The starting design is a 116-residue nanobody set against a type II toxin-antitoxin system RelE/ParE family toxin from Campylobacterales. Every structure and binding effect here is a computer prediction, with nothing measured.

Target sequence: MFDVQTLNEQVDNQIKELPVSLRAKFLSNMELLAEFGNKLGEPYVSAFGDGLFELRAKGKEGIARGFFTFQKDKIVIIFHCFIKKSQKTPRNELQKARKILSQIKGGK

Starting nanobody: EVQLVESGGGLVQAGGSLGLSCSASGLIFWLKTMGWYRQAPGKQREFVARISSGDSTNYADTVKGRFTISRDNAKNTVYLQMNSLKPEDTAVYYCSSSSKVSRDYWGQGTLVTVSS

Structure prediction before any mutation:
Amino acid sequence: MFDVQTLNEQVDNQIKELPVSLRAKFLSNMELLAEFGNKLGEPYVSAFGDGLFELRAKGKEGIARGFFTFQKDKIVIIFHCFIKKSQKTPRNELQKARKILSQIKGGK
Amino acid sequence: EVQLVESGGGLVQAGGSLGLSCSASGLIFWLKTMGWYRQAPGKQREFVARISSGDSTNYADTVKGRFTISRDNAKNTVYLQMNSLKPEDTAVYYCSSSSKVSRDYWGQGTLVTVSS
Repeated sequence: MFDVQTLNEQVDNQIKELPVSLRAKFLSNMELLAEFGNKLGEPYVSAFGDGLFELRAKGKEGIARGFFTFQKDKIVIIFHCFIKKSQKTPRNELQKARKILSQIKGGK
Repeated sequence: EVQLVESGGGLVQAGGSLGLSCSASGLIFWLKTMGWYRQAPGKQREFVARISSGDSTNYADTVKGRFTISRDNAKNTVYLQMNSLKPEDTAVYYCSSSSKVSRDYWGQGTLVTVSS
């Protein structure tokens, strides 16, 4: 199985602070990601290229979104999590995610 | 990097008390089931206590009523309060973590010696 981790305590808190029902769905989809890894696709995961992926969970409160990347030894790092009501990933969140991902790759 | 670091082990007289802590880093602590196991010389590692992410606790029969597991999610720390200690409680005590989203992790252990 894959090992699903977060980048830091800030991301831990982003997930913890999701509305309870939406958090439960997001955690359930994290379990699928741990089981299937890179084989998990739509509607749970979207790929944005260059190692950037988004885990999604839909609920009454909107869509919880977690940007993640794969690492060696079957590790998944969730590094940014937020909630939006729109189906489309906001451009500013995508730009933020790409900046964080480049820091992860450069700071290895 | 995931790390579990135990502390609080030492030498204690039979009938005494000792508190152990386990500091966790690099994992989603509030989501984990945390536990304590122990291994005496020449014996297999055995379960001692477990606390779920929802604060449900479970104990080995040999320690019920004497040991208490607790957690502090703000400090990413799990505790084992050990009272009424007996020489047979002498062991290396290991902290553990588990969840449906990760592999299991183990600490390095802390030695508890109970003298008569």

Residues are numbered sequentially along each chain, without an antibody numbering scheme. The nanobody's CDR1 lays Ile28 on target Thr6, and Trp30 and Leu31 against the target's helices. In CDR3, Lys100 meets target Glu31, Val101 pairs backbone to backbone with Val4, and Arg103 and Tyr105 converge on Asp3. Framework Asn76 hydrogen-bonds to target Glu9.

Each step mutates the parent, meaning the best design so far, and is judged against it.

## Step 1: p.Trp30Glu

Trp30 in CDR1 rests against target Ile15, Lys16, Arg23 and Leu27. Swapping it for glutamate brings a large predicted loss, and the model cannot place the variant reliably. A negative charge might seem suited to the lysine and arginine, but the broad ring covering nonpolar surface probably matters more.

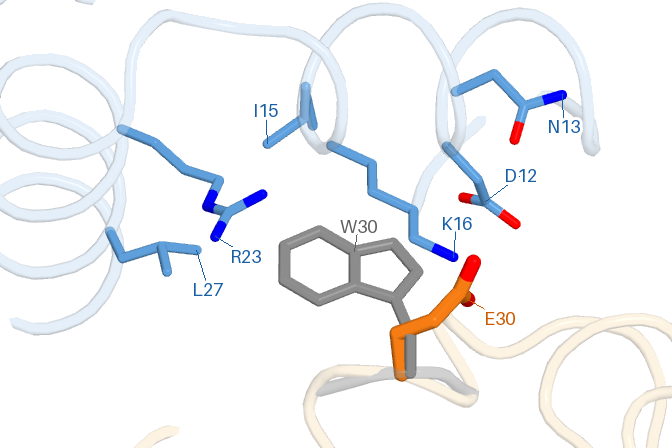
p.Trp30Glu overlaid on the parent's pose near Ile15, Lys16, Arg23 and Leu27, with the old side chain gray, the new one orange and target residues blue. Each close-up shows one of several predicted models, with close polar atoms joined by dashes; a bond that most other predictions lack is treated as absent in the text.

## Step 2: p.Leu31Val/p.Lys100His

The nanobody's Leu31 touches target Leu27, and its Lys100 lies against Glu31. The double mutant scores far below the parent, with no dependable pose. Valine shortens a hydrophobic contact and histidine gives up most of a positive charge near an acid, so either could be responsible.

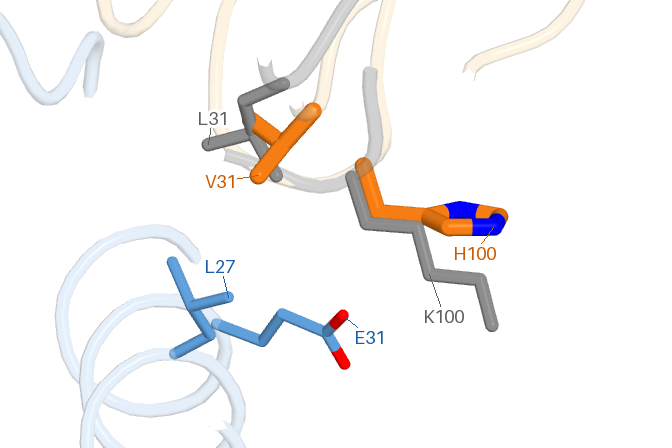
p.Leu31Val/p.Lys100His with target Leu27 and Glu31.

## Step 3: p.Leu31Ile/p.Arg103His

Leu31, the partner of target Leu27, changes along with CDR3's Arg103, which forms a salt bridge with Asp3 and a hydrogen bond to the Asp73 backbone. Together the mutations are predicted to diminish binding sharply. The docking becomes uncertain. Histidine probably cannot span both partners, though isoleucine's different branching may also contribute.

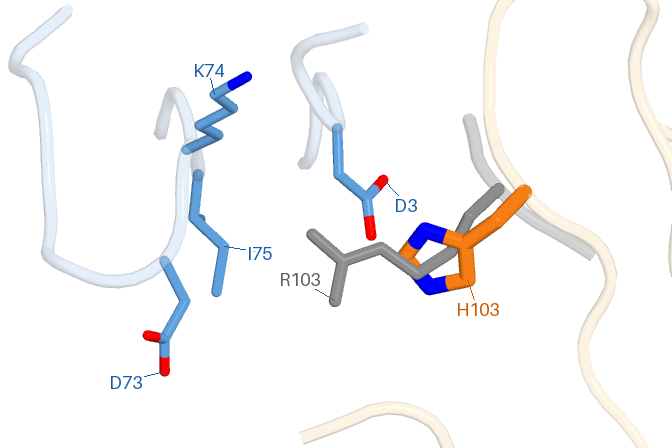
p.Arg103His overlaid on the parent's pose near target Asp3 and Asp73.

## Step 4: p.Arg103Lys

Lysine alone now replaces the arginine that links target Asp3 and Asp73. The variant underperforms in silico and has no trustworthy pose. Since the charge is preserved, arginine's advantage likely lies in its reach and its flat guanidinium group, which can donate hydrogen bonds in several directions.

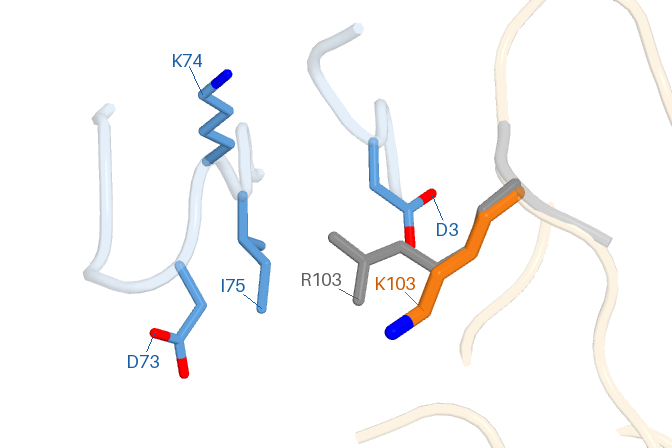
p.Arg103Lys beside target Asp3 and Asp73.

## Step 5: p.Ile28Leu/p.Trp30Glu

Two CDR1 residues change: Ile28, which sits on target Thr6, and Trp30, which covers Ile15 and its neighbors. This is expected to be a weaker binder, and its placement is unresolved. The loss is milder than with Glu30 alone, but without a pose that says little about leucine.

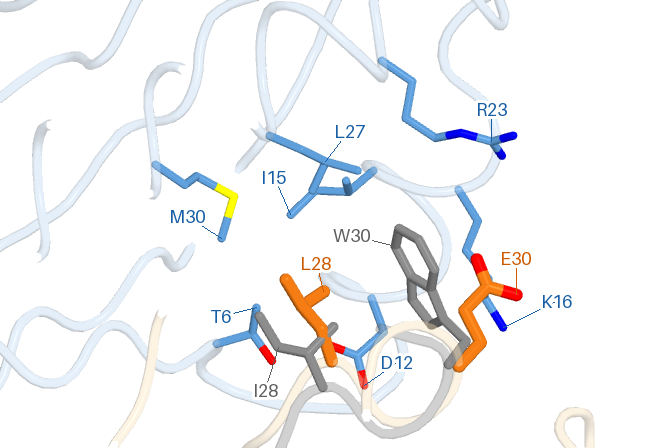
p.Ile28Leu/p.Trp30Glu with target Thr6, Ile15, Lys16, Arg23 and Leu27.

## Step 6: p.Tyr105Phe

Tyr105 in CDR3 leans on target Asp3 and hydrogen-bonds to it, and phenylalanine removes only its hydroxyl. The result is a predicted loss, with no convincing pose. The ring alone is apparently insufficient, which suggests that the hydrogen bond helps hold the aspartate.

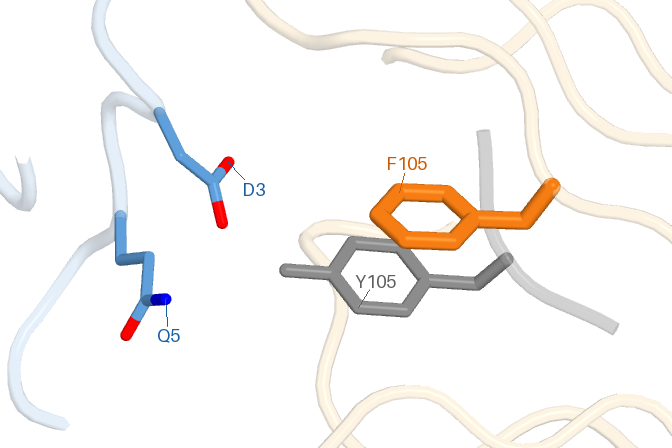
p.Tyr105Phe near target Asp3 and Gln5.

## Step 7: p.Trp30Ser

Serine takes the place of the tryptophan spread across target Ile15, Lys16, Arg23 and Leu27. It scores far below the parent, and no clear arrangement emerges. Serine is uncharged, so the trouble shared with Glu30 is probably the missing ring.

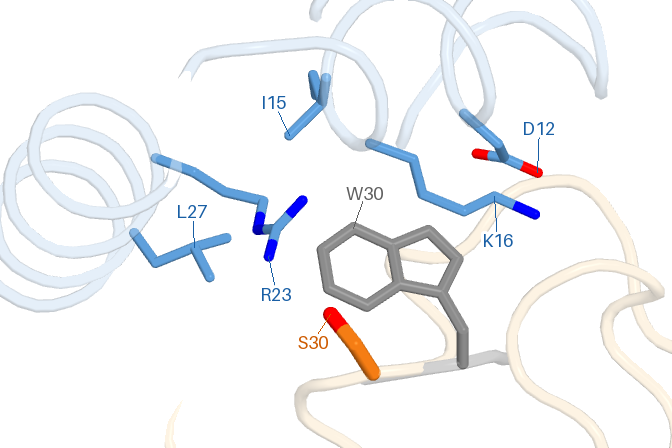
p.Trp30Ser facing target Ile15, Lys16, Arg23 and Leu27.

## Step 8: p.Ile28Asn/p.Arg103Lys

This step alters Ile28, on target Thr6, and Arg103, between Asp3 and Asp73. The pair is predicted to diminish binding. Asn28 stays on Thr6 and adds a hydrogen bond, while Trp30 trades target Arg23 for Asp12. Lys103 only grazes Asp3, supporting the idea that lysine cannot reproduce arginine's network.

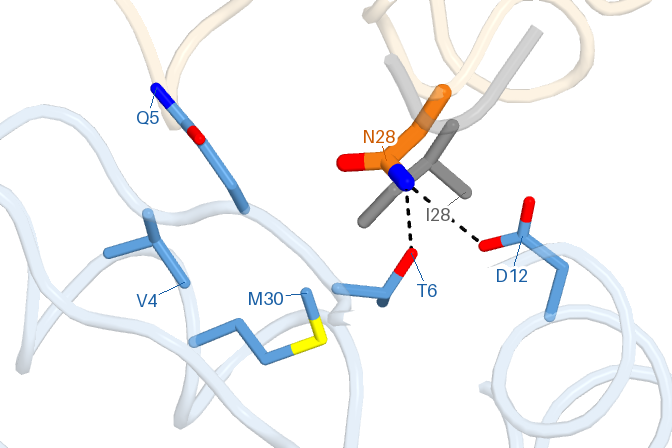
p.Ile28Asn near target Val4, Gln5 and Thr6.

## Step 9: p.Gly26Phe/p.Arg103Ile

Gly26 in CDR1 just brushes target Gln5, whereas Arg103 bonds to Asp3 and Asp73. Mutating both gives a large predicted loss and leaves the binding mode undefined. Isoleucine can form neither of arginine's side-chain bonds, making it a plausible cause, though this step cannot separate the mutations.

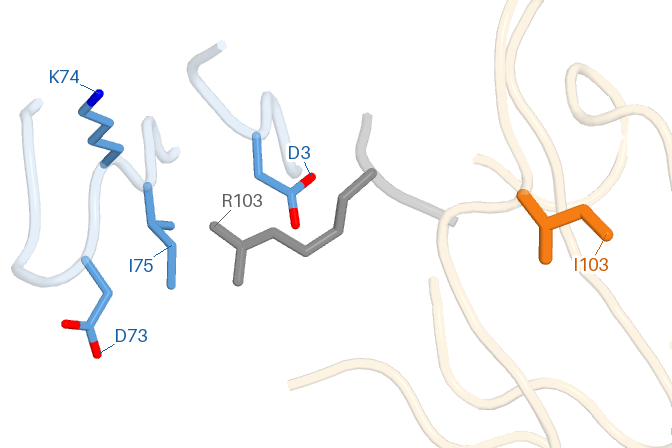
p.Arg103Ile overlaid on the parent's pose beside target Asp3 and Asp73.

## Step 10: p.Ile28Gly/p.Arg103Tyr

Glycine replaces the isoleucine on target Thr6, and tyrosine replaces the arginine paired with Asp3. The variant underperforms badly in silico, without a credible pose. Removing a packing side chain and a salt bridge at once may loosen both CDR1 and CDR3.

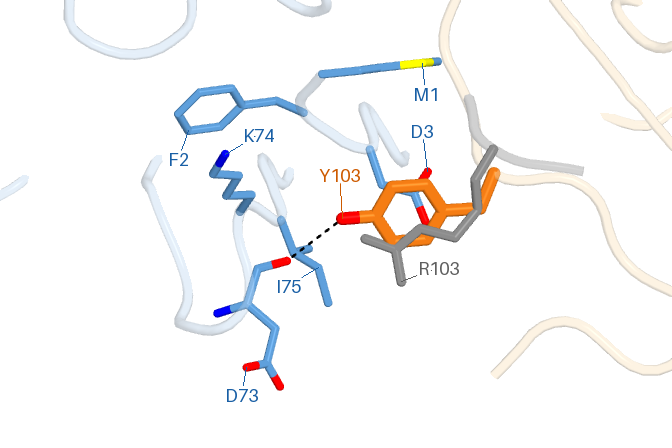
p.Arg103Tyr among target Met1, Asp3 and Asp73.

## Step 11: p.Gly26Phe

Gly26, in faint contact with target Gln5, now changes by itself. The variant outperforms the parent in silico and is carried forward. Phe26 has no persistent target contact, and Trp30 shifts from Arg23 to Asp12. That shift also occurred in step 8, so contacts do not explain the gain. Replacing a flexible glycine may steady CDR1. The result also points to Ile103 as the problem in step 9.

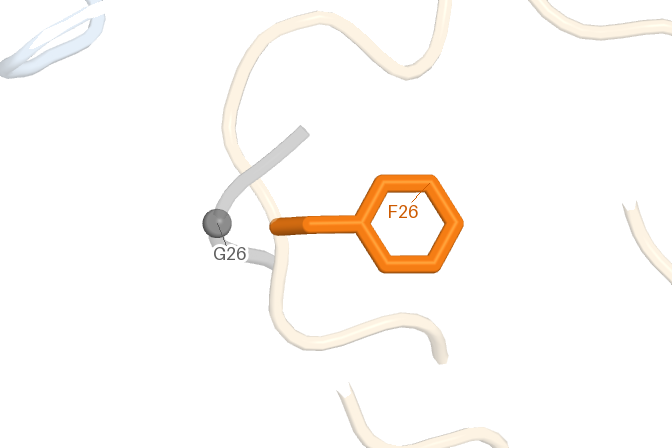
p.Gly26Phe, with no target residue close enough to draw.

## Step 12: p.Ile28Thr/p.Trp30Phe

In the new parent, Ile28 contacts target Gln5 and Thr6, and Trp30 contacts Asp12, Ile15 and Lys16. With threonine and phenylalanine there, the nanobody is expected to be a weaker binder. Thr28 keeps Thr6 and gains a backbone hydrogen bond to Asp12, but loses Gln5. Phe30 no longer reaches Ile15. Reduced nonpolar coverage at either position could account for the drop.

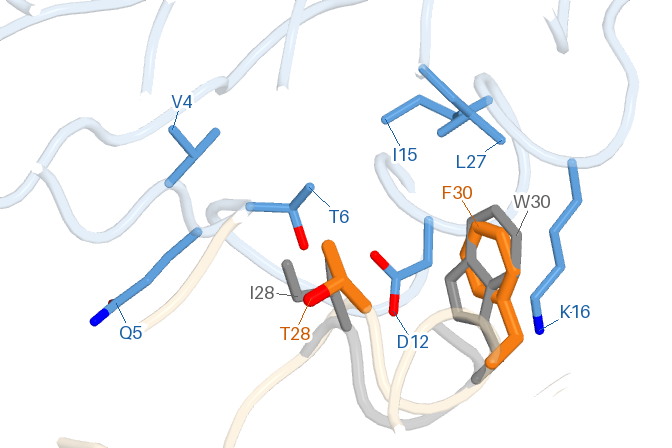
p.Ile28Thr/p.Trp30Phe with target Gln5, Thr6, Asp12, Ile15 and Lys16.

## Step 13: p.Lys100Arg/p.Arg103Gln

Both basic residues of CDR3 change: Lys100, against target Glu31, and Arg103, bonded to Asp3 and Asp73. The design scores far below the parent and cannot be docked with confidence. Neutral glutamine forfeits the salt bridge, a likely cost, while Arg100's own effect remains unknown.

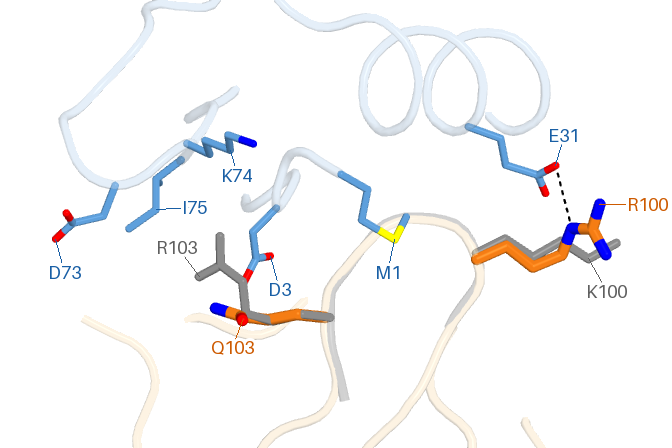
p.Lys100Arg/p.Arg103Gln near target Glu31, Asp3 and Asp73.

## Step 14: p.Lys32His/p.Gly54Asp

Neither Lys32 in CDR1 nor Gly54 in CDR2 holds a steady contact with the target. The pair is predicted to boost binding greatly, and both mutations join Phe26 in the parent.

His32 and Asp54 make no lasting contacts either. Elsewhere, Phe26 and Arg103 gain backbone hydrogen bonds to target Gln5 and Asp3, respectively, and nanobody Ser102 settles against Asp3. The effect appears indirect, perhaps through loop shape or overall charge, and neither mutation can be credited alone.

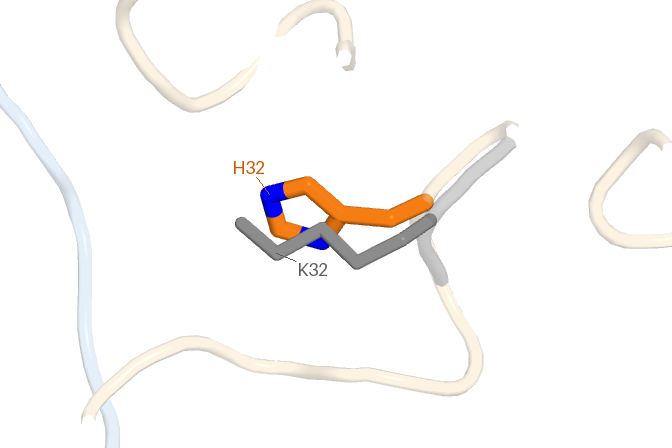
p.Lys32His, with no target residue near enough to be shown.

## Step 15: p.Ile28Trp/p.Val101Ile

Ile28 now lies along target Val4, Gln5 and Thr6, while Val101 pairs with the Val4 backbone and touches Met30 and Glu31. Enlarging both produces a large predicted loss. Ile101 keeps its contacts and adds packing on Val4, and nanobody Leu27 meets target Asn8. However, Trp28 loses Val4, and the Phe26 bond to Gln5 and Ser102 contact with Asp3 disappear. Extra bulk may push the loops out of position.

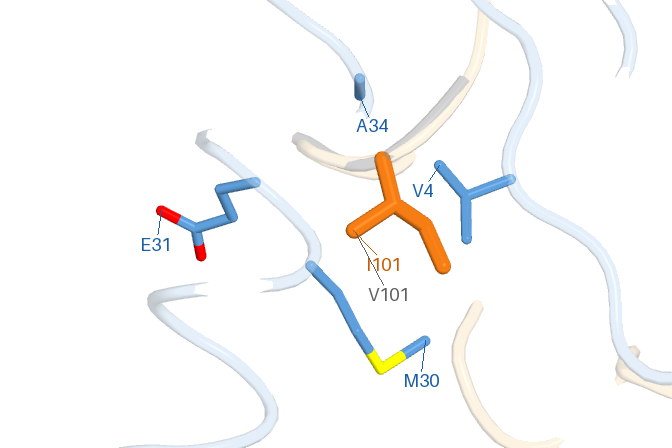
p.Val101Ile beside target Val4, Met30, Glu31 and Ala34.

## Step 16: p.Arg103Val/p.Tyr105Lys

Arg103 and Tyr105 both grip target Asp3, with the arginine also reaching Asp73. Their replacement underperforms in silico. Val103 retains the backbone bond to Asp3 and touches Met1, and Lys105 supplies a new salt bridge to Asp3. That bridge apparently does not make up for losing the Asp73 link and the original side chains' hold on Asp3.

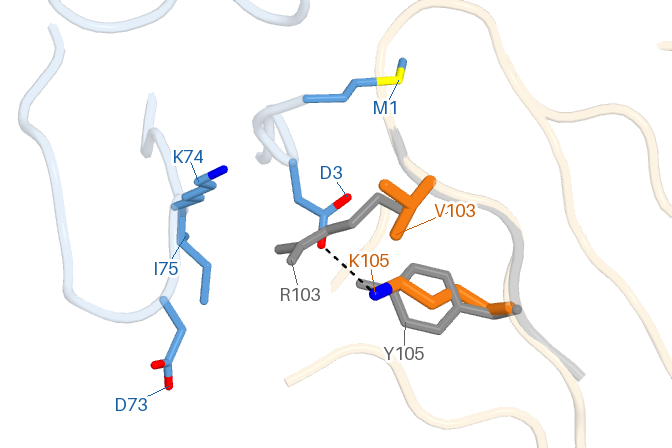
p.Arg103Val/p.Tyr105Lys with target Met1, Asp3 and Asp73.

## Step 17: p.Ile28Leu

The isoleucine on target Val4, Gln5 and Thr6 becomes its isomer, leucine. The variant scores below the parent.

Leu28 gives up Val4 but gains Met30 and a backbone bond to Asp12. Nanobody Leu27 picks up target Thr6 and Asn8, and Trp30 trades Asp12 for the target's Leu27. Phe26 loses its bond to Gln5, and Ser102 leaves Asp3. Isoleucine's shape seems to hold CDR1 in an arrangement worth more than these new contacts.

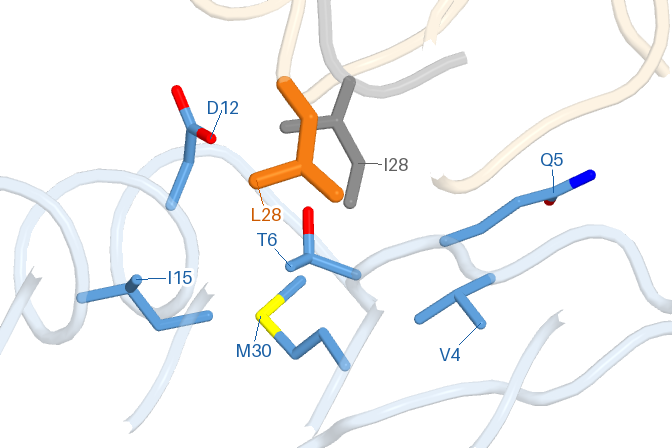
p.Ile28Leu among target Val4, Gln5, Thr6, Asp12 and Met30.

## Step 18: p.Ser102Trp/p.Arg103Ala

These CDR3 neighbors both touch target Asp3, and Arg103 also bonds to Asp73. The double mutant is expected to be a much weaker binder, and its pose is unreliable. Alanine removes the charged side chain, while tryptophan may crowd a spot that fits serine.

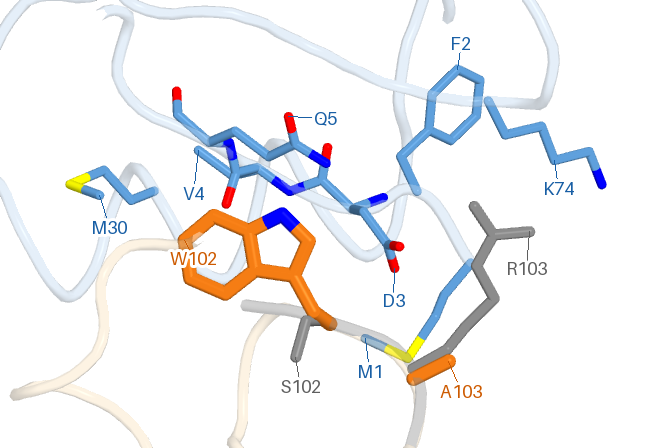
p.Ser102Trp/p.Arg103Ala overlaid on the parent's pose near target Met1, Phe2, Asp3 and Val4.

## Step 19: p.Ile28Leu/p.Arg103Lys

Two conservative swaps affect Ile28, along target Val4 to Thr6, and Arg103, between Asp3 and Asp73. They are predicted to diminish binding substantially. CDR1 rearranges much as in step 17, again losing the bond to Gln5. Lys103 scarcely reaches Asp3, and both Ser102 and Tyr105 stop packing on it. The loss exceeds that of Leu28 alone, suggesting that arginine helps organize its neighbors.

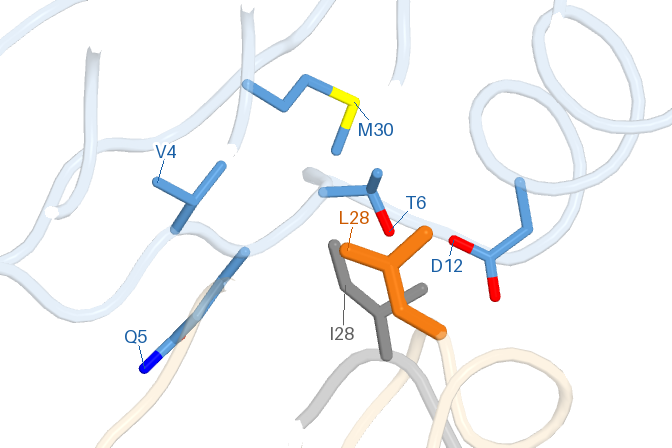
p.Ile28Leu with target Val4, Gln5, Thr6 and Asp12.

## The resulting design

The best design comes from step 14 and carries p.Gly26Phe/p.Lys32His/p.Gly54Asp. It scores far above the start, with moderate confidence in its predicted interface.

Final nanobody: EVQLVESGGGLVQAGGSLGLSCSASFLIFWLHTMGWYRQAPGKQREFVARISSDDSTNYADTVKGRFTISRDNAKNTVYLQMNSLKPEDTAVYYCSSSSKVSRDYWGQGTLVTVSS

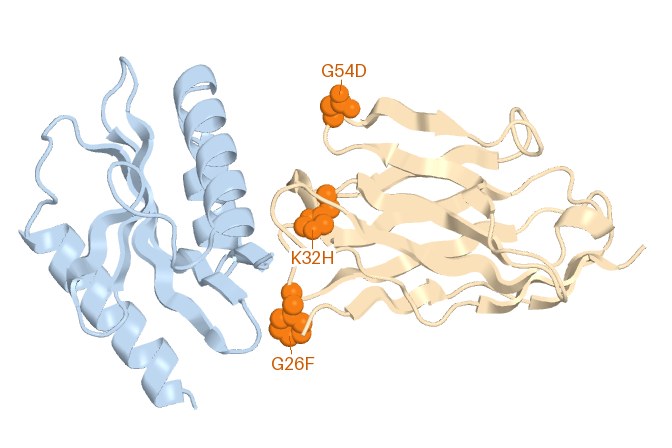
The final complex, with the target pale blue, the nanobody pale orange and side chains that differ from the start as orange spheres.

## What this target wants

The predictions favor a binder that follows the target's strand from Asp3 to Thr6. Around Asp3, they favor arginine at nanobody position 103, which also reaches the Asp73 backbone, and the hydroxyl-bearing ring of Tyr105. Even lysine and phenylalanine, respectively, fall short. Val101 and Phe26 provide backbone hydrogen bonds to target Val4 and Gln5, and Ile28 fits along the strand better than leucine does.

On the helices, the predictions favor the large aromatic Trp30 over target Asp12, Ile15 and Lys16. Hydrophobic Leu31 against target Leu27, basic Lys100 against Glu31 and small Ser102 beside Asp3 are sensible to keep, although they, like Val101, were only changed in pairs.

The changes to avoid are small or acidic residues at 30, replacements for Arg103, and added bulk at 28 and 101 together. Extra contacts alone do not signal predicted improvement. The gains come from positions 26, 32 and 54, the last two tested together, which start with little or no target contact and may help the existing interface sit better.